# Residue replacements in a nanobody against a RelE/StbE toxin

The target is a bacterial type II toxin-antitoxin system mRNA interferase toxin of the RelE/StbE family.

Target sequence: MKRKIEYSPGYLRDAKKIAKKYPHLKKSYTELLDKLSNNPFNPTLRTHPLKGNLEGKYACSLTYELRVVFKLYDDIVHLLDIGSHDEVY

Starting nanobody, numbered sequentially: DVQLVESGGGLVQPGGSLRLSCVASGFTFNLYAMGWVRQAPGKGLEWVSEIDIVGFIGYADSVKGRFAISRDNAKNTLYLQMNRLKPEDTAVYYCARGELPKGNFDYAGQGTQVTVSS

The predicted pose of the binder on its target:
């Protein structure tokens, strides 16, 4: 059931900014990617569907403030963006 | 084919510095986590450091504060700056490639010898 993770160019740009700004989040980030690969609906991720312009996509929590936006396929988690609530919604 | 070619090893006195380089080819370098592992004479492999595709970095406790990993995606090159070297740092150092988000490297180079001795 393990999904492969794919990265959009936009995700990579924003994730590099997050890694530079918050280097202490390495462990949390690594665990989030592992959880997404194993089960994107793991309760600790707080995954929820998005609506409106973002319908068909999901968000999960890296921290209280930081969200990861993704789309699901049968065997792929496609990461679309990462950032604060205001930046990704 | 995947190739990882290490260089920059050598003989150095305790307290000295070396900079290791690893040139990668045969894959899209910027989409893989990269790291360094080492093997001291007669011992098993020891994870040293890693840097992921977005720049999160980890170090083994034994090297933290002395070693600095970096990558240059434009040059397909991984680096390890090693400062304040100790005799116990003597090992063959291997450049390694892995998938996120971990220490399960799937390819390693031929290694470069680092010898720290008076």
């Amino acid at each position: 059931m393990k999904r492969k993770i794919e990265y959009s160019p936009g995700y990579l740009r924003d994730a590099k900014k997050i890694a530079k700004k918050y280097p202490h989040l390495k462990k949390s980030y690594t665990e989030l990617l592992d959880k997404l690969s194993n089960n994107p609906f793991n309760p600790t991720l707080r995954t929820h569907p998005l609506k409106g312009n973002l319908e068909g996509k999901y968000a999960c929590s890296l921290t209280y403030e930081l969200r990861v936006v993704f789309k699901l396929y049968d065997d792929i988690v496609h990461l679309l963006d990462i950032g604060s609530h205001d930046e990704v919604y | 084919d995947v190739q990882l070619v290490e260089s920059g090893g050598g003989l150095v006195q305790p307290g000295g510095s070396l900079r290791l380089s690893c040139v990668a080819s045969g894959f899209t370098f910027n989409l893989y986590a990269m790291g360094w592992v080492r093997q001291a004479p007669g011992k098993g492999l020891e994870w040293v450091s890693e840097i992921d595709i977005v720049g999160f970095i980890g170090y083994a406790d034994s090297v933290k504060g002395r070693f600095a990993i970096s990558r240059d995606n434009a040059k397909n090159t991984l680096y390890l700056q090693m400062n304040r070297l100790k005799p116990e740092d003597t090992a063959v150092y291997y450049c390694a490639r892995g998938e996120l988000p971990k220490g399960n490297f799937d390819y390693a180079g031929q290694g470069t010898q680092v010898t720290v001795s008076s």

All structures and binding effects described here are computed predictions rather than laboratory measurements.

## Step 1: Phenylalanine 56 to tryptophan

If the binder is changed from phenylalanine 56 to tryptophan, it is predicted to bind much less strongly. Phe56 rests against the target's Ala19, Pro23, Leu25, Lys26 and Tyr29. With tryptophan, no reliable binding arrangement emerges, perhaps because the larger ring is harder to accommodate. The starting design remains the template, the best design so far.

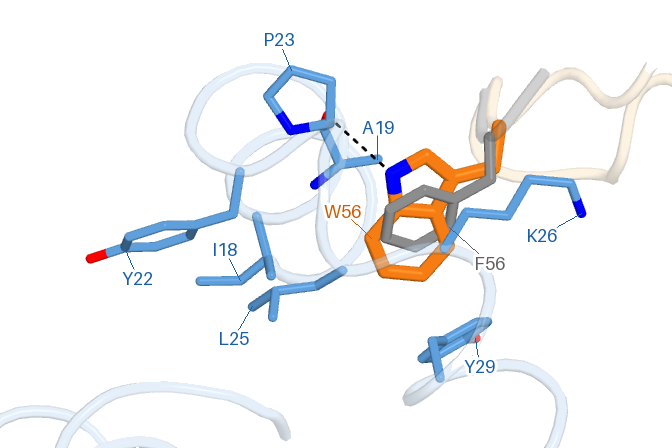
Phenylalanine 56 to tryptophan, with the old side chain gray, the new one orange, and target residues including Ala19, Leu25 and Tyr29 blue. These views use one predicted model apiece and draw its polar contacts as dashes; only those that persist from model to model count as bonds in the text.

## Step 2: Isoleucine 53 to valine, phenylalanine 56 to tryptophan

Changing isoleucine 53 to valine and phenylalanine 56 to tryptophan appears highly detrimental to predicted binding. Ile53 originally touches target Tyr7 and Leu12, but this variant cannot be placed with confidence. Tryptophan alone already fares badly, so valine's effect is unknown. Neither replacement is kept.

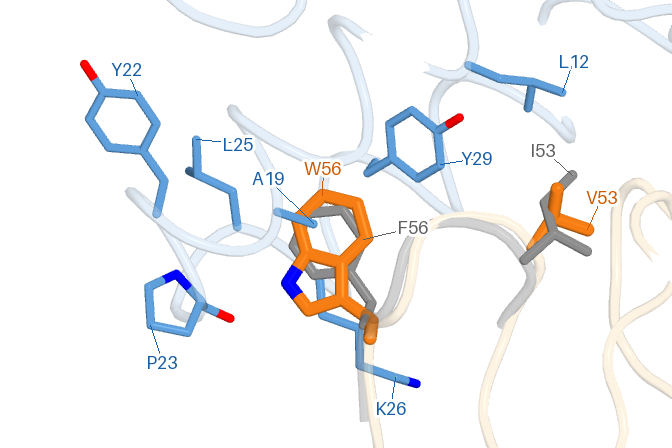
Isoleucine 53 to valine and phenylalanine 56 to tryptophan, with target Leu12, Leu25 and Tyr29.

## Step 3: Valine 54 to proline

Weaker binding is computed for valine 54 to proline. Proline retains valine's contacts with target Ala15 and Tyr29 but loses Lys16. Binder Asp52 gains a salt bridge to target Lys26, and Phe56 reaches target Ile18. However, binder Ile53, Phe56 and Leu100 lose target Leu12, Pro23 and Leu33, respectively. The lost packing seems to outweigh the gains, and the template stands.

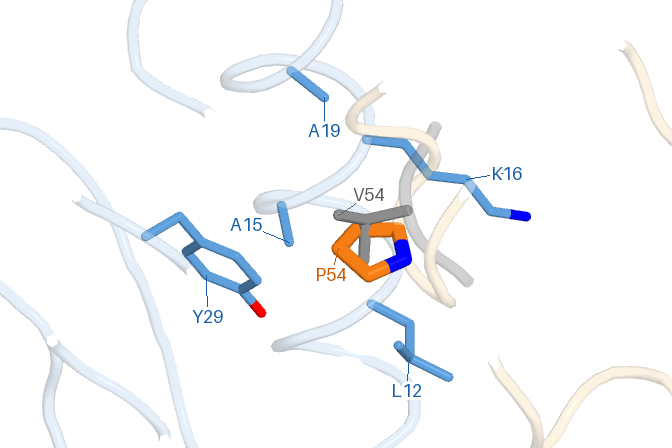
Valine 54 to proline, with target Ala15, Lys16 and Tyr29.

## Step 4: Glycine 58 to aspartate

In the model, glycine 58 to aspartate renders the binder less sticky toward the target. Glycine only grazes target Lys26, whereas aspartate lies against it. Binder Glu50 loses its salt bridge to that lysine, and Leu100 leaves target Leu33. The added acid may disturb an existing charge pair, and Gly58 stays.

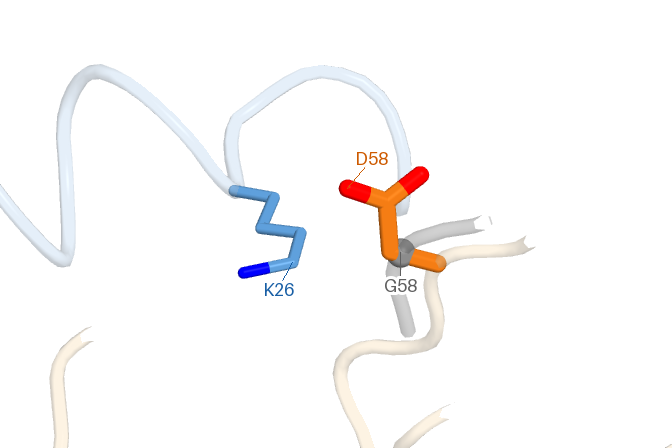
Glycine 58 to aspartate, with target Lys26.

## Step 5: Valine 54 to aspartate

The predicted outcome of valine 54 to aspartate is a binder far looser than the template. Valine sits against target Ala15, Lys16 and Tyr29, while the variant finds no dependable fit. Stripping water from a carboxylate probably costs more here than the nearby lysine repays, and the replacement is dropped.

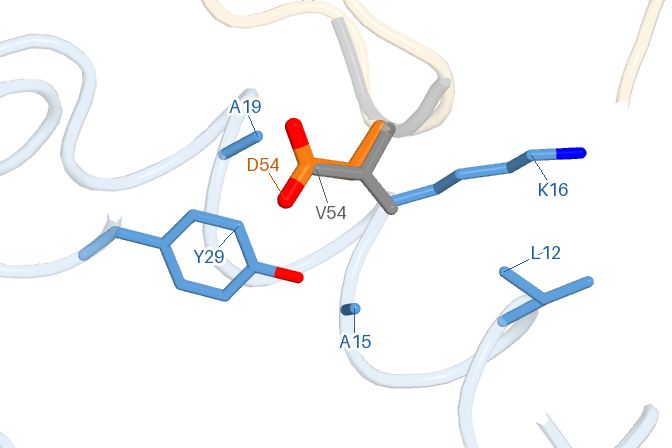
Valine 54 to aspartate, overlaid on the template's pose, with target Ala15, Lys16 and Tyr29.

## Step 6: Isoleucine 53 to valine, valine 54 to proline

If isoleucine 53 to valine accompanies valine 54 to proline, the binder is expected to bind more strongly. Val53 keeps target Tyr7 but releases Leu12, and Pro54 keeps target Ala15 and Tyr29 but releases Lys16. Binder Glu50 now packs against target Lys26, while Asp52 forms a salt bridge to that lysine and touches Tyr29.

Proline alone is unfavorable in step 3, so the smaller neighbor makes the difference, possibly by letting a stiffened loop settle. Both replacements enter the template.

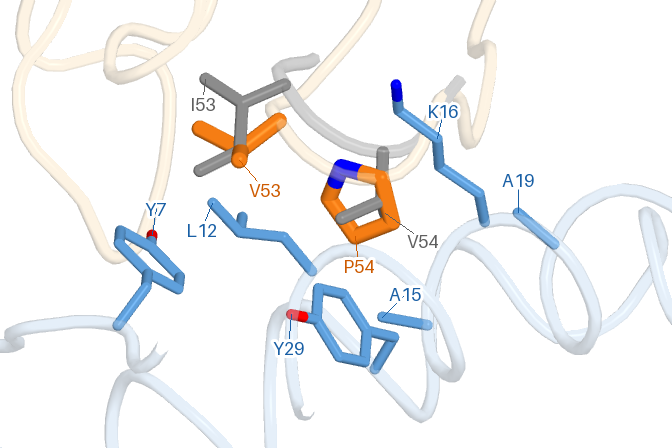
Isoleucine 53 to valine and valine 54 to proline, with target Tyr7, Ala15 and Tyr29.

## Step 7: Phenylalanine 56 to leucine

Changing phenylalanine 56 to leucine appears severely detrimental to modelled binding. The template's ring lies among target Ile18, Ala19, Leu25, Lys26 and Tyr29, whereas the variant has no convincing placement. Leucine is also hydrophobic, but may lack the breadth and flatness this patch needs. Phe56 stays.

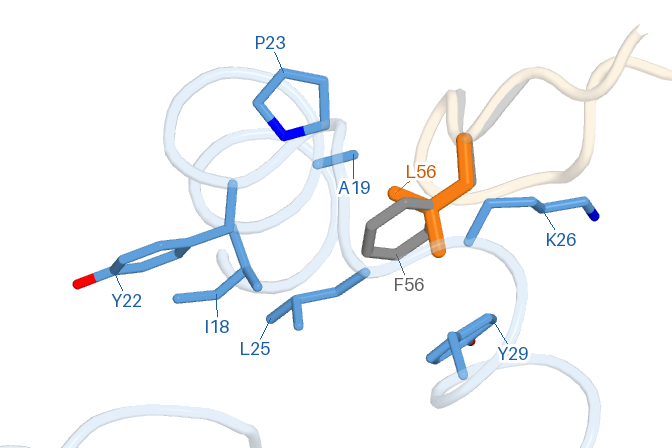
Phenylalanine 56 to leucine, overlaid on the template's pose, with target Ile18, Leu25 and Tyr29.

## Step 8: Phenylalanine 56 to tryptophan, glycine 103 to proline

Essentially unaltered binding is computed for phenylalanine 56 to tryptophan with glycine 103 to proline. Trp56 keeps the old ring's contacts, adds target Pro23 and hydrogen-bonds to the backbone of target Tyr22. Position 103 makes no lasting contact before or after. Binder Pro101 gains target Ser37, but binder Lys102 approaches the like charge of target Lys2.

Gains and repulsion may cancel. Tryptophan can evidently fit in this setting, although Pro103's role is not isolated. The template is unchanged.

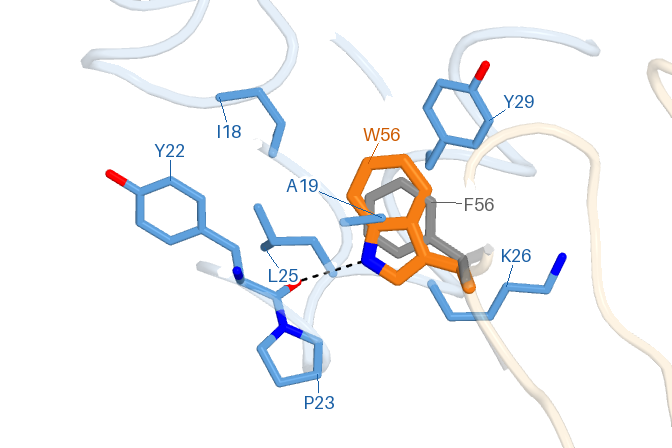
Phenylalanine 56 to tryptophan, with target Tyr22, Pro23 and Tyr29.

## Step 9: Glutamate 50 to alanine

Changing glutamate 50 to alanine is predicted to render the binder far less sticky. Glu50 offers target Lys26 both packing and a salt bridge, and without it no trustworthy complex emerges. Alanine lacks the reach and charge that probably anchor this lysine, so Glu50 is retained.

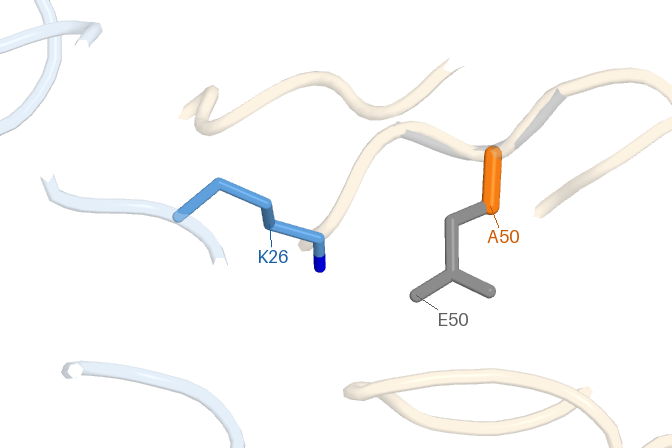
Glutamate 50 to alanine, overlaid on the template's pose, with target Lys26.

## Step 10: Leucine 100 to alanine, proline 101 to glycine

The prediction for leucine 100 to alanine with proline 101 to glycine is a binder likely tighter than the template. Previously both residues touch target Leu33, and Pro101 also meets Asp34. Now Ala100 rests on target Ile5 and Gly101 makes a backbone hydrogen bond to target Lys2, although Glu50 loses its packing against Lys26.

A smaller, more flexible loop may reach these new partners more easily. Neither replacement can be credited alone, and both join the template.

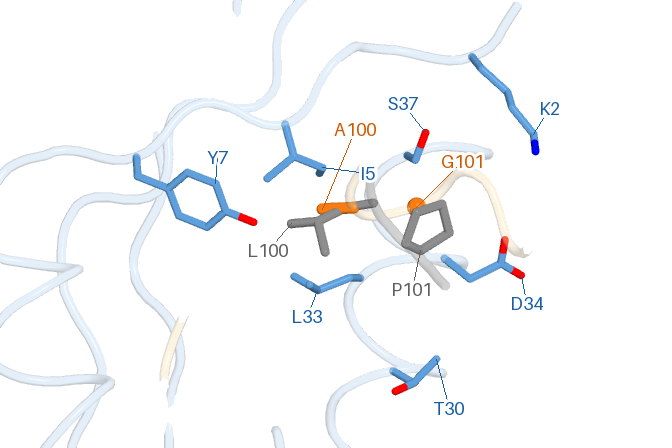
Leucine 100 to alanine and proline 101 to glycine, with target Lys2, Ile5, Leu33 and Asp34.

## Step 11: Phenylalanine 56 to tryptophan

If this template is changed from phenylalanine 56 to tryptophan, it is predicted to bind far less strongly. The ring's contacts, spanning target Ile18 to Tyr29, give way to an uncertain placement. The tolerance seen in step 8 thus seems to depend on the surrounding sequence, and Phe56 remains.

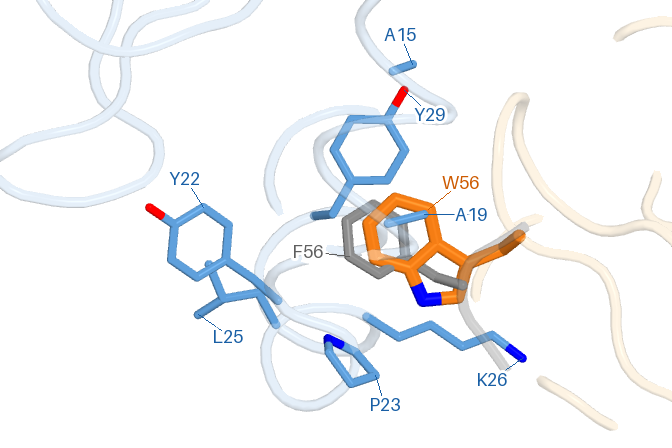
Phenylalanine 56 to tryptophan, with target Ala19, Leu25 and Tyr29.

## Step 12: Valine 53 to isoleucine

Changing valine 53 to isoleucine appears strongly detrimental to computed binding. Val53 touches target Tyr7, but with isoleucine the binder has no well-defined position. As in step 3, Ile53 fares poorly beside Pro54, suggesting that the rigid loop cannot accommodate the extra carbon. Val53 is kept.

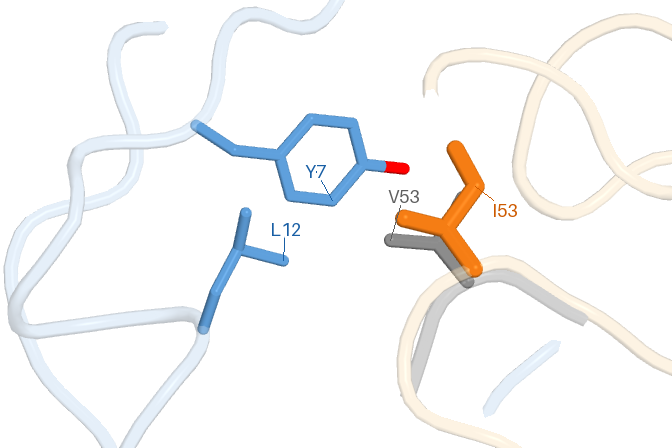
Valine 53 to isoleucine, with target Tyr7 and Leu12.

## Step 13: Alanine 33 to valine

Tighter binding is computed for the binder's alanine 33 to valine. Neither side chain consistently touches the target, yet binder Glu50 regains its packing against target Lys26. Valine may support the binding surface from within the nanobody, though the contacts do not establish how. Val33 enters the template.

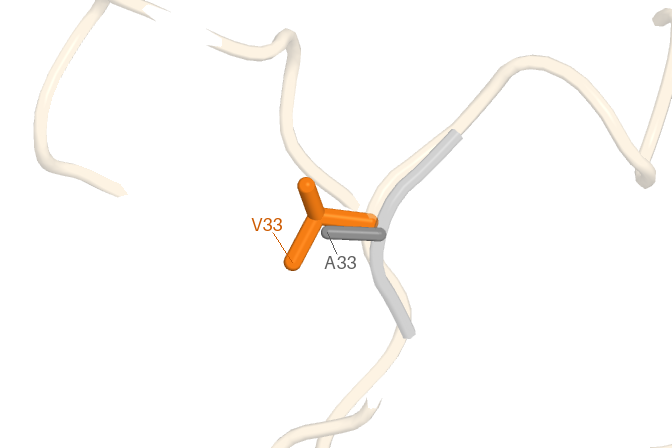
Alanine 33 to valine, with no target residue near enough to draw.

## Step 14: Alanine 100 to glutamate

In the model, alanine 100 to glutamate makes the binder much less sticky. Position 100 trades target Ile5 for Tyr7 and Leu33, and binder Leu31 also meets Tyr7. Added contact need not help: a charge among these largely nonpolar side chains is probably costly. Ala100 stays.

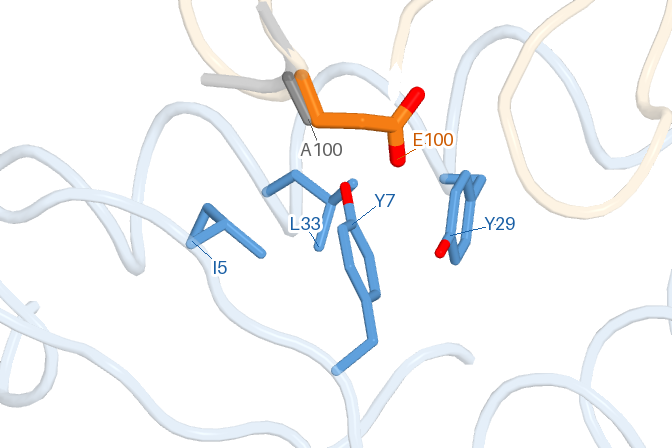
Alanine 100 to glutamate, with target Ile5, Tyr7 and Leu33.

## Step 15: Proline 54 to asparagine

The expected outcome of proline 54 to asparagine is a binder much looser than the template. Proline nestles against target Ala15 and Tyr29, while the variant cannot be positioned reliably. Together with step 5, this suggests that the site disfavors polar side chains, though lost rigidity may also matter. Pro54 is retained.

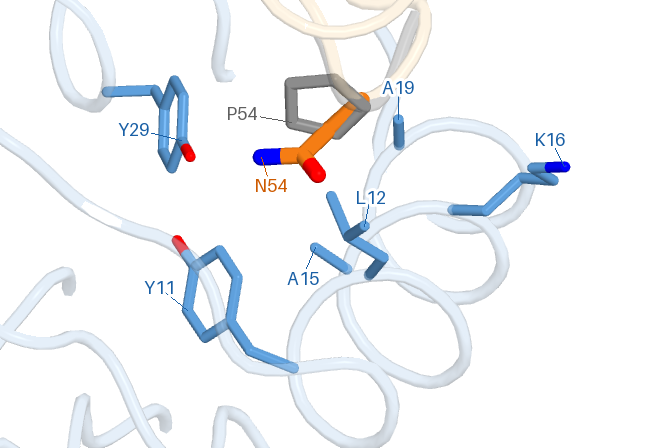
Proline 54 to asparagine, overlaid on the template's pose, with target Ala15 and Tyr29.

## Step 16: Phenylalanine 56 to histidine, glycine 101 to serine

If phenylalanine 56 to histidine is combined with glycine 101 to serine, the binder is predicted to bind much less strongly. The template has Phe56's aromatic packing and Gly101's hydrogen bond to target Lys2, but the variant yields no credible complex. A smaller, polar ring or a less flexible backbone could be responsible. Neither replacement is kept.

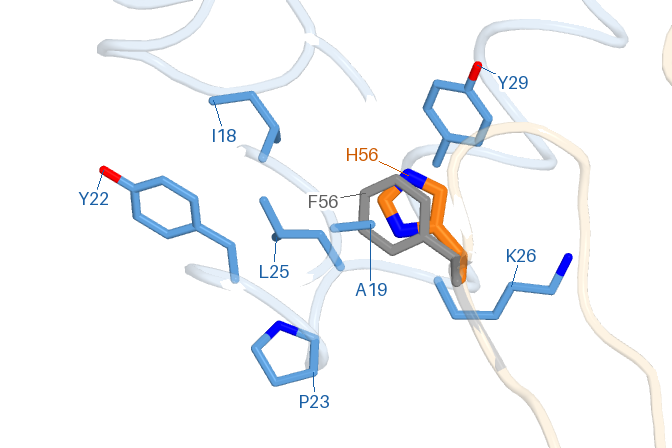
Phenylalanine 56 to histidine, overlaid on the template's pose, with target Ile18, Leu25 and Tyr29.

## Step 17: Valine 53 to isoleucine, proline 54 to valine

Changing valine 53 to isoleucine and proline 54 to valine appears very detrimental to predicted binding. These original residues recover target Leu12 and Lys16. However, binder Asp52 loses its salt bridge to target Lys26 and its contact with Tyr29, and Phe56 loses target Ile18. Val53 and Pro54 therefore seem to work by positioning their neighbors, and both stay.

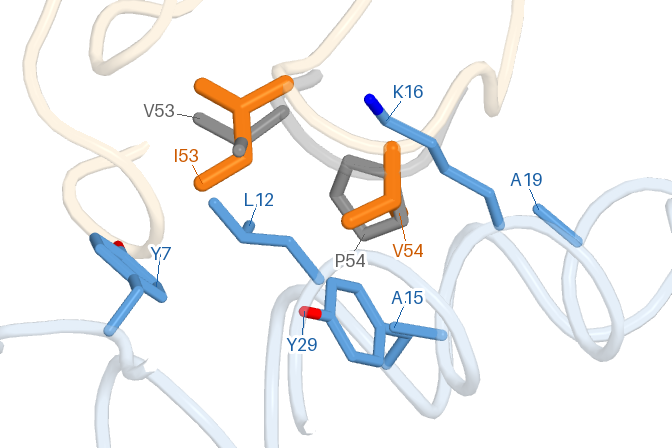
Valine 53 to isoleucine and proline 54 to valine, with target Tyr7, Leu12, Lys16 and Tyr29.

## The resulting design

The best design is the template from step 13, predicted to bind far better than the start. It carries alanine 33 to valine, isoleucine 53 to valine, valine 54 to proline, leucine 100 to alanine and proline 101 to glycine.

Final sequence: DVQLVESGGGLVQPGGSLRLSCVASGFTFNLYVMGWVRQAPGKGLEWVSEIDVPGFIGYADSVKGRFAISRDNAKNTLYLQMNRLKPEDTAVYYCARGEAGKGNFDYAGQGTQVTVSS

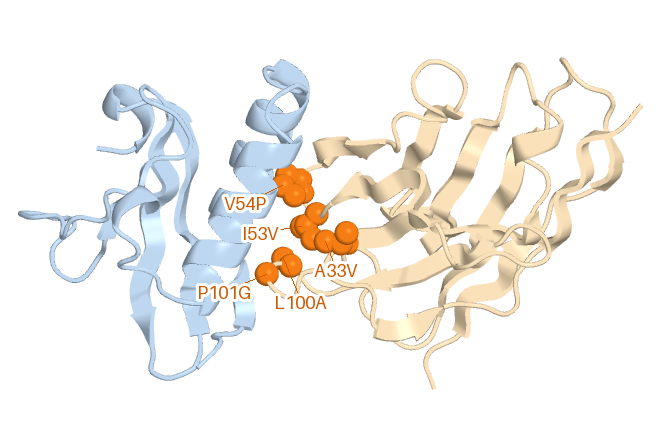
The final complex, with the target pale blue, the binder pale orange and side chains that differ from the start as orange spheres.

## What this target wants from a binder

The predictions favor acidic side chains at binder positions 50 and 52, both paired with target Lys26, and phenylalanine at 56 against target Ile18, Ala19, Leu25, Lys26 and Tyr29. They favor compact, nonpolar Val53 and Pro54 as a pair, covering target Tyr7, Ala15 and Tyr29. Small residues at 100 and 101 are preferred together, with alanine on target Ile5 and glycine hydrogen-bonded to target Lys2. Binder Val33 appears to help indirectly.

The predictions disfavor removing the acid at 50, adding one at 58 or 100, placing polar side chains at 54, and setting isoleucine at 53 beside Pro54. At 56, leucine is strongly disfavored, and tryptophan is at best tolerated in a particular combination.